Edits to a minibinder against ADP-ribose pyrophosphatase

The target was ADP-ribose pyrophosphatase from Flavobacteriia.

Target sequence: MKHKIQKEEKVFDDFLKIYKAEVTHDTFNTDKEITATRLALDRGNAIAVLLYEIDTDSFLFIRQYRYPSARHGQPWIVEIPAGAIDPNESTKEAAIREVKEEIGYQIDRLEFIVEYFPSPGMLSEQISIFYGEVTSNQKTAKGGGSVSEKEDIELVKISRREIRQKLQAGFFNNSVSIISLQWYLLNKVSLKS

Starting binder sequence: EETLAELRAEFDEFVSNFPEYAANQAEDLKEGLITEDDFERFLDAFNETYRDFLRRFEELERQ

Co-folded model of the target and the binder:
Amino acid sequence: MKHKIQKEEKVFDDFLKIYKAEVTHDTFNTDKEITATRLALDRGNAIAVLLYEIDTDSFLFIRQYRYPSARHGQPWIVEIPAGAIDPNESTKEAAIREVKEEIGYQIDRLEFIVEYFPSPGMLSEQISIFYGEVTSNQKTAKGGGSVSEKEDIELVKISRREIRQKLQAGFFNNSVSIISLQWYLLNKVSLKS
Amino acid sequence: EETLAELRAEFDEFVSNFPEYAANQAEDLKEGLITEDDFERFLDAFNETYRDFLRRFEELERQ
């Protein structure tokens, strides 16, 4: 299967970027090609981190205002800590920095869960999800997010025992939280024999 | 600068939650949902944070 990207241009250029391109690609089970104009929304790549706090038997989440979800009447979203990767920064370095900025925790050991496209039909963004374990004494700063970026972030602790019920009830409504918590239940919980 | 009142409030909240967390862990261990190692890791982690509070109280008393 072959493809070609032609006439790619940046048609909107702010903190979000929109690219427009002519693409030509093979079709399934035919000798015809498709040529079409497509858009991509680009904001770079990101990380997210599922953290289990051992001494309180809880997972660490953040709550913050999200304009896109506010358009659906859900302005404050509970999600795992997450953020954009800065230039010249590895994914692990970004994860450590974002956790410190958002919730004030120092972390050093991370296990890779997955890297994926949240919405490949329109977003070029890839998100890398990690798992880590902490104790409450690893909270060495206030957190709350970046004032210069006008962030206001609340730390929310949810008991490990509530995770399954909250997943089933639809409490978690964002992909990084859903994926990471399902991974936890599949990979970290002992099965009753 | 951390005050004694702030440290005391943080400590009291931390300690007050132990009976609930320990009971939940013990029940899950009995049901085979966590291992003995998981349970000991919980106890060790709680004790580490508890000792950290004691050190912080001592530091404030020297000021």

All structures and outcomes described here were predicted by a model, and none was measured in an experiment.

The first variant, Leu33→Met + Phe46→Leu, scored below the starting design, which remained the parent. In the binder's loop, methionine only grazed the target's Val189, Ser190 and Lys192, as leucine had. On helix 2, Leu46 rested against the target's Asp55, which the phenylalanine had hardly reached. The binder's Phe42 also picked up the target's Ile54, while its Asp28 came close to the like-charged target Asp57. That repulsion may have contributed, but the loss could not be assigned to either edit alone.

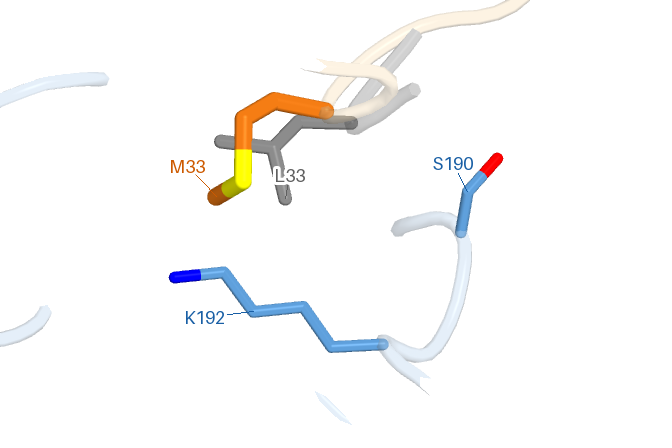
Leu33→Met is shown with the old side chain in gray, the new one in orange and the target's Ser190 and Lys192 in blue. Dashes in these pictures mark polar contacts in a single prediction; the description keeps to bonds found in a majority of the models.

With Phe42→Leu, predicted binding was weaker than the parent's. The phenylalanine on helix 2 had lain against the target's Asp55, whereas leucine only brushed the target's Tyr52 and Ile54. The binder's Tyr21 gained a hydrogen bond to the backbone of target Ile54 and contacts with target Asp55 and Asp57, but these did not compensate. The broad ring probably covered this target loop in a way the smaller side chain could not.

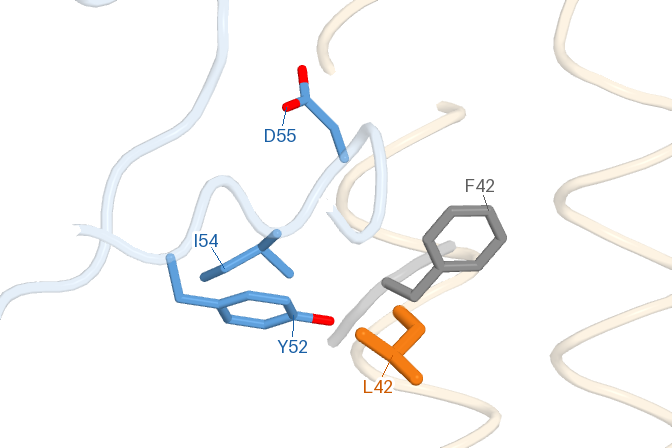
Phe42→Leu is shown with the target's Tyr52, Ile54 and Asp55.

Thr49→Val was predicted to improve binding. The threonine on helix 2 had made a hydrogen bond to the target's Asp55, and valine replaced it with close contact against both Asp55 and the target's Asn137. Valine has nearly the same shape, with a methyl in place of the hydroxyl. An interface hydrogen bond has to repay the cost of stripping water from its partners, and this one may have been worth less than a snug nonpolar fit. The variant became the parent.

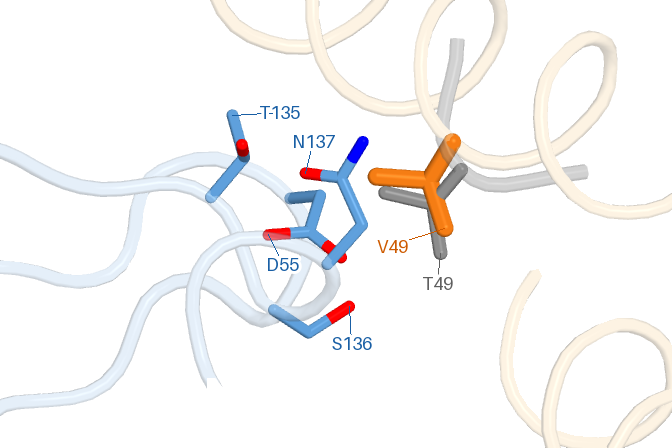
Thr49→Val appears beside the target's Asp55, Thr135, Ser136 and Asn137.

For Tyr21→Asp, predicted affinity was far lower, and the edit was dropped. The tyrosine on helix 1 had leaned on the target's Thr56. The variant could not be placed reliably on the target, so there were no new contacts to read. A plausible cause was the loss of a large contact surface, together with a new negative charge near the target's Asp55 and Asp57.

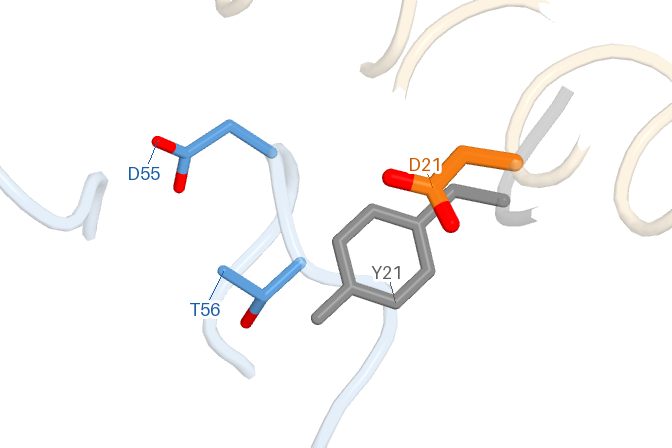
Tyr21→Asp is drawn with the target's Asp55 and Thr56.

Glu31→Asp left predicted binding about the same, and the parent stayed. The glutamate on helix 1 had just reached the target's Lys192, while the shorter aspartate held no consistent contact. That marginal touch apparently contributed little.

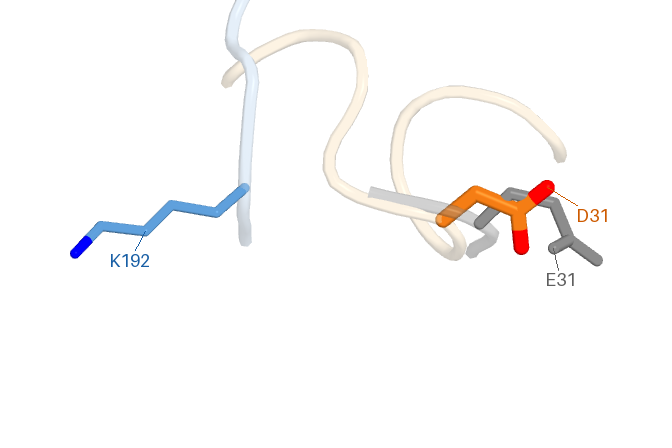
Glu31→Asp is shown near the target's Lys192.

Glu48→Asp scored about level with the parent and was not kept. Shortening this helix 2 side chain removed its glancing contacts with the target's Thr135 and Asn137, while the binder's Val49 settled against Thr135. These looked like minor adjustments at the rim of the interface.

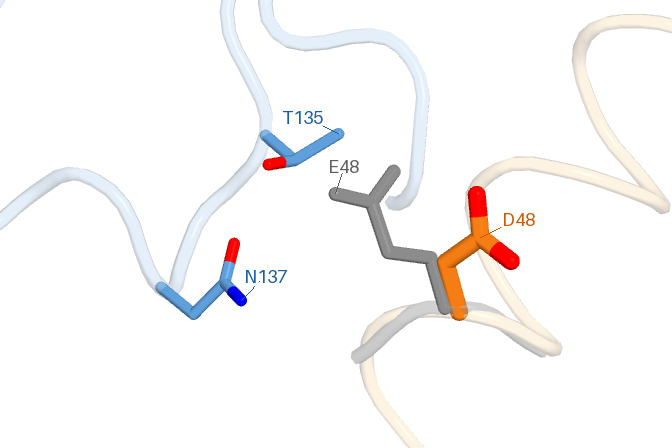
Glu48→Asp appears with the target's Thr135 and Asn137.

The predicted effect of Ile34→Asp was strongly negative. The loop isoleucine had only skimmed the target's Arg160, and aspartate formed a salt bridge with it. Elsewhere, however, the binder's Asn24 lost a hydrogen bond to target Arg161, and its Asp28 came close to target Asp57. The extra carboxylate may have disturbed a charge network in which Asp28 already paired with Arg160. A new salt bridge has to be judged along with what changes around it.

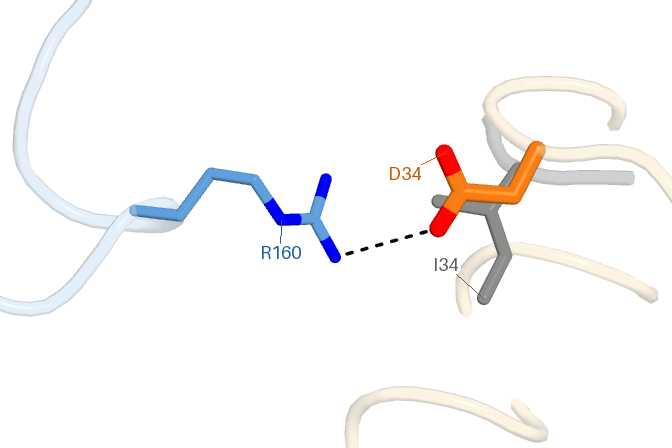
Ile34→Asp is drawn beside the target's Arg160.

With Phe14→Tyr, predicted binding was stronger. In the parent, this helix 1 phenylalanine had made only light contact with the target's Asp55 and Ser136. Tyrosine lay against Asp55 and hydrogen-bonded to it, so the added hydroxyl probably let the ring engage a polar partner at the limit of its reach. The binder's Gln25 also gained contact with target Asp57. Binder Asp28 approached Asp57 here too, which showed that this pairing of like charges did not by itself decide an outcome. Tyr14 was carried forward with Val49.

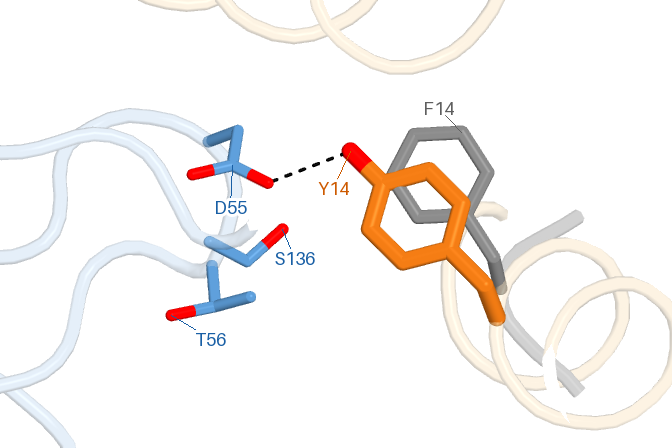
Phe14→Tyr is shown with the target's Asp55, Thr56 and Ser136.

Asp28→Pro + Asp52→Leu scored far below the parent. The binder's Asp28 had formed salt bridges with the target's Arg160 and Arg161, and its Asp52 had rested on the target's Asn137. No dependable bound arrangement emerged for the variant. Proline cannot make those salt bridges and, lacking a backbone amide hydrogen, may also have distorted helix 1. That made it the likelier culprit, although neither edit was tested alone.

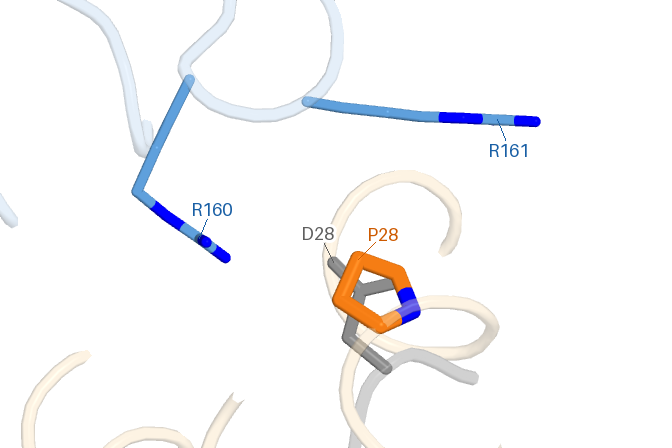
Asp28→Pro appears with the target's Arg160 and Arg161.

Ala45→Arg was predicted to impair binding. The alanine on helix 2 had sat against the target's Ile54 and Asp55, and arginine kept both contacts while extending to target Thr135. Meanwhile the binder's Val49 lost its contact with Asp55, and its Asp28 drew away from target Asp57 and no longer nestled against target Arg161. The long side chain seemed to act as a wedge where a methyl group had allowed a close approach.

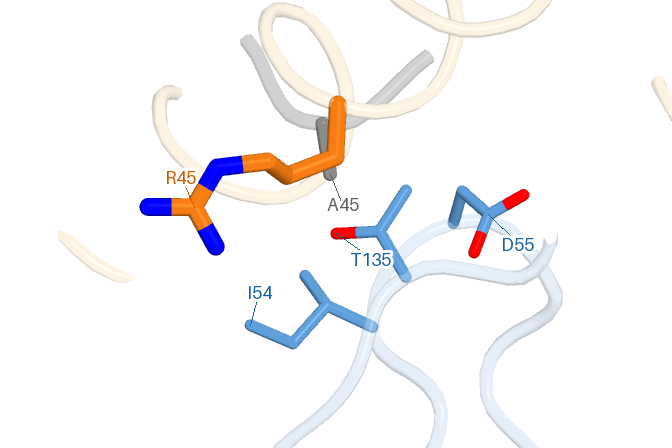
Ala45→Arg is drawn with the target's Ile54, Asp55 and Thr135.

For Tyr21→Leu + Glu48→Leu, predicted affinity was higher. Leu21 lay against the target's Thr56 as tyrosine had, and Leu48 grazed the target's Thr135 and Asn137 as glutamate had. The binder's Gln25 lost some contact with target Asp57. The contacts did not explain the gain, and neither edit could be credited separately. Set beside the earlier aspartate, the result did suggest that position 21 needed nonpolar bulk but not necessarily a ring. Both leucines passed into the parent.

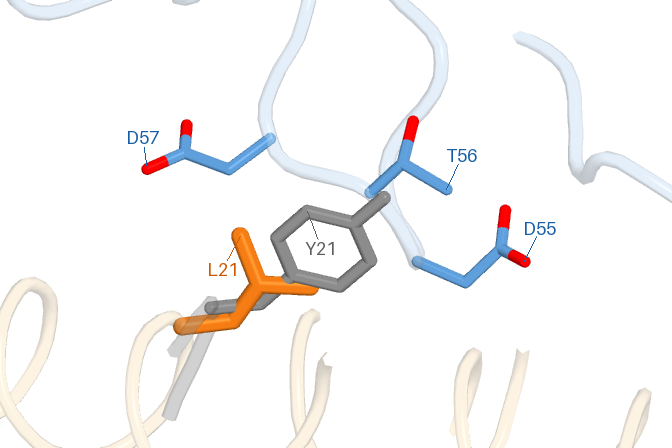
Tyr21→Leu is shown beside the target's Asp55, Thr56 and Asp57.

Ile34→Phe gave weaker predicted binding. The ring pressed against the target's Arg160, which isoleucine had only skimmed, and the binder's Leu33 gained a backbone-to-backbone hydrogen bond with target Ser190. These added contacts did not account for the loss. Since aspartate and phenylalanine both engaged Arg160 more closely and both fared worse, isoleucine may have mattered mainly for the shape of the binder's loop.

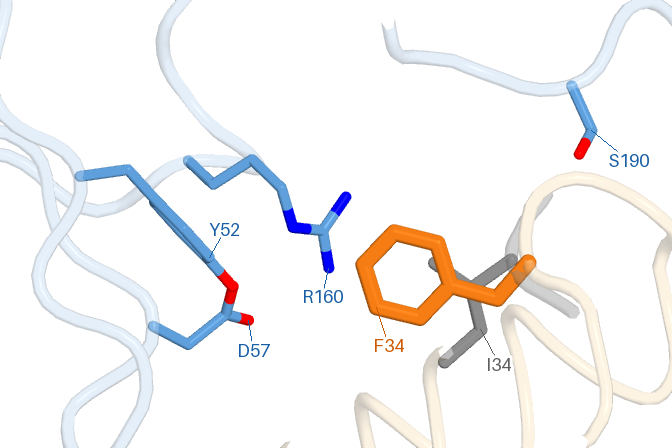
Ile34→Phe appears with the target's Tyr52, Asp57, Arg160 and Ser190.

The predicted effect of Glu59→Ala was roughly neutral, and the parent was retained. Neither side chain made lasting contact with the target from this position near the end of helix 2.

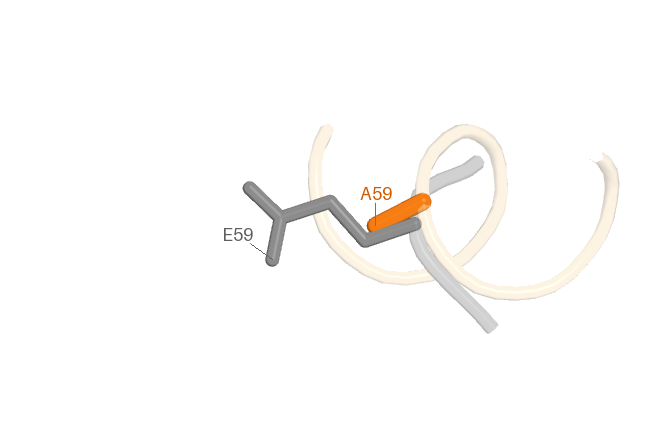
Glu59→Ala is shown with no target residue close enough to be drawn.

Ala5→Pro + Phe46→Tyr scored about the same as the parent and was not adopted. Binder position 5 stayed clear of the target, and Tyr46 made the same faint contact with target Asp55 as phenylalanine. Proline was perhaps tolerated because it lay near the start of helix 1, away from the interface.

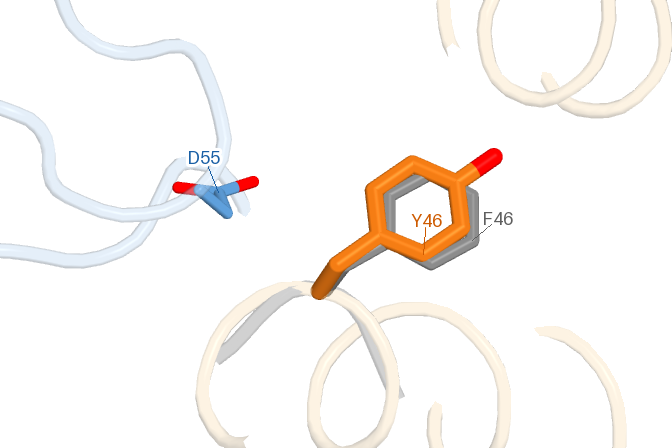
Phe46→Tyr is drawn with the target's Asp55.

On its own, Phe46→Tyr left predicted affinity essentially unchanged, and the parent stood. The ring again only brushed the target's Asp55, and unlike the tyrosine at binder position 14 it formed no hydrogen bond there. This also made it unlikely that the preceding pair had hidden two opposing effects.

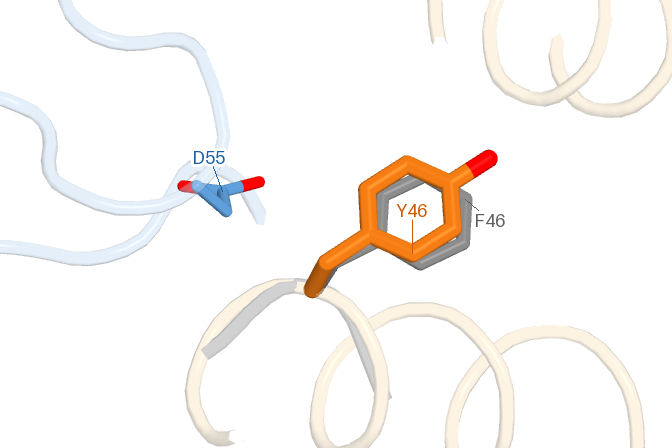
Phe46→Tyr appears beside the target's Asp55.

Thr35→Ser made little difference to predicted binding and was set aside. The loop threonine had lightly touched the target's Ser190, and serine let that contact go at no evident cost.

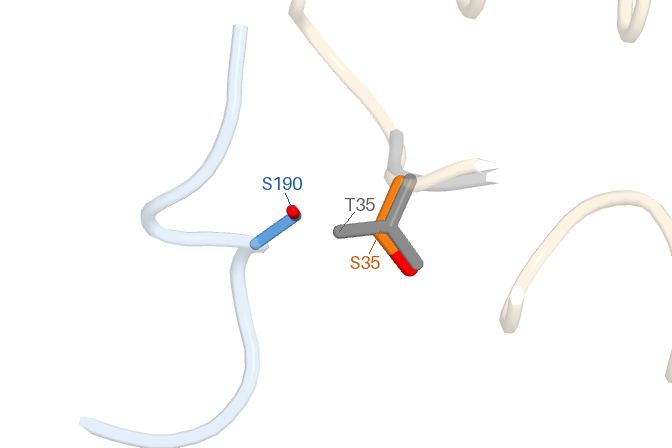
Thr35→Ser is shown near the target's Ser190.

Leu33→Ile scored on a par with the parent and was not carried forward. This loop residue traded slight contacts with the target's Val189 and Ser190 for a firmer one with the target's Lys192, apparently an even exchange.

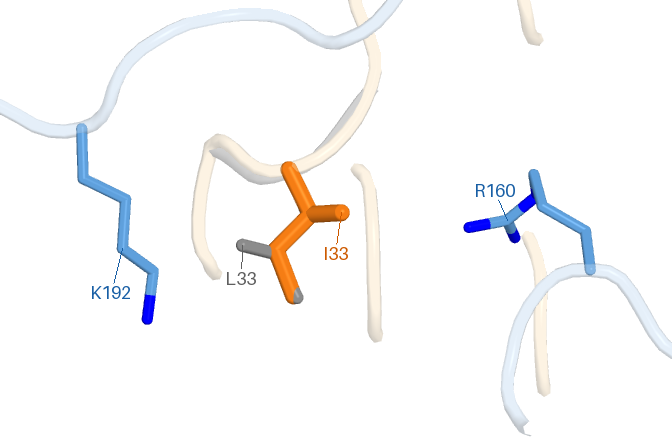
Leu33→Ile is drawn with the target's Arg160 and Lys192.

With Phe42→Lys + Asp52→Asn, predicted binding was much weaker. Lys42 gave up the ring's contact with target Asp55 and formed a salt bridge to target Asp57, but also brought its positive charge near target Arg160. Asn52 sat more firmly against target Asn137 than aspartate had. The edits were not separated, though the earlier loss with leucine pointed to position 42, where repulsion may have compounded the removal of the ring.

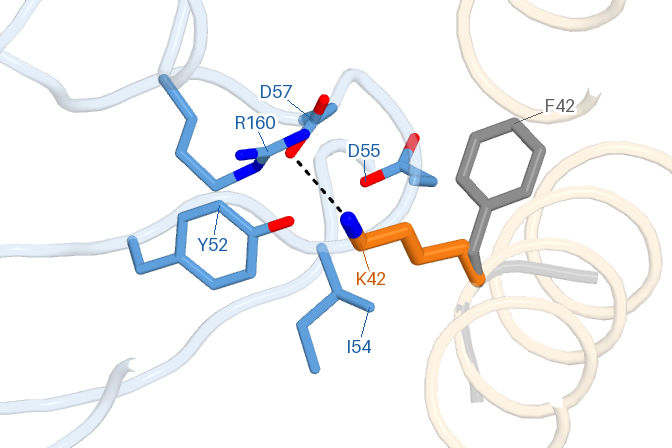
Phe42→Lys appears with the target's Tyr52, Ile54, Asp55, Asp57 and Arg160.

The best design overall carried Phe14→Tyr + Tyr21→Leu + Glu48→Leu + Thr49→Val. It scored far above the starting design, and its interface was predicted with confidence.

Final binder sequence: EETLAELRAEFDEYVSNFPELAANQAEDLKEGLITEDDFERFLDAFNLVYRDFLRRFEELERQ

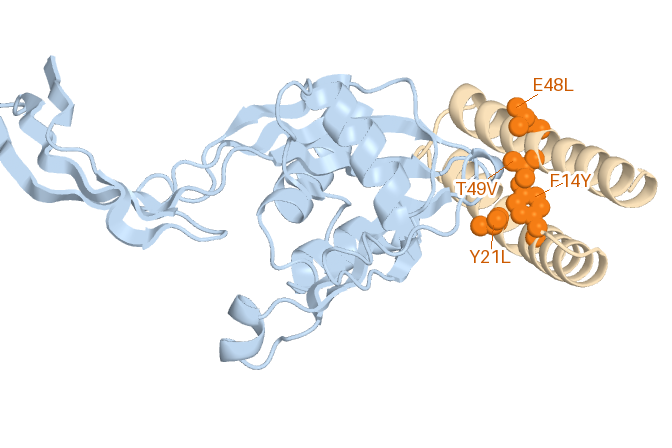
The whole final complex is shown with the target in pale blue, the binder in pale orange and the side chains that differ from the start as orange spheres.

Taken together, the predictions favored a binder that surrounded the target's Ile54, Asp55 and Thr56 loop with uncharged side chains of the proper size. On the binder, that meant a tyrosine at 14 to hydrogen-bond with Asp55, nonpolar bulk at 21 against Thr56, an aromatic ring at 42, a small residue at 45 and valine in preference to threonine at 49. The leucines at 21 and 48 were favored as a pair. Around this core, the best model retained polar contacts from binder Gln25 to target Asp57, binder Asn24 and Glu27 to target Arg161, binder Asp28 to target Arg160 and Arg161, and binder Arg41 to target Glu133, although none of these binder residues was edited alone. Binder Glu31 added a backbone hydrogen bond with target Lys192.

The predictions argued against an acid at binder position 21, arginine at 45, loss of the ring at 42, aspartate or phenylalanine in place of Ile34, and probably proline at 28. Conservative edits at 31, 33, 35 and 48 changed little, as did tyrosine at 46. New salt bridges did not rescue the variants that formed them, and the predicted gains came from uncharged side chains that refined the existing fit.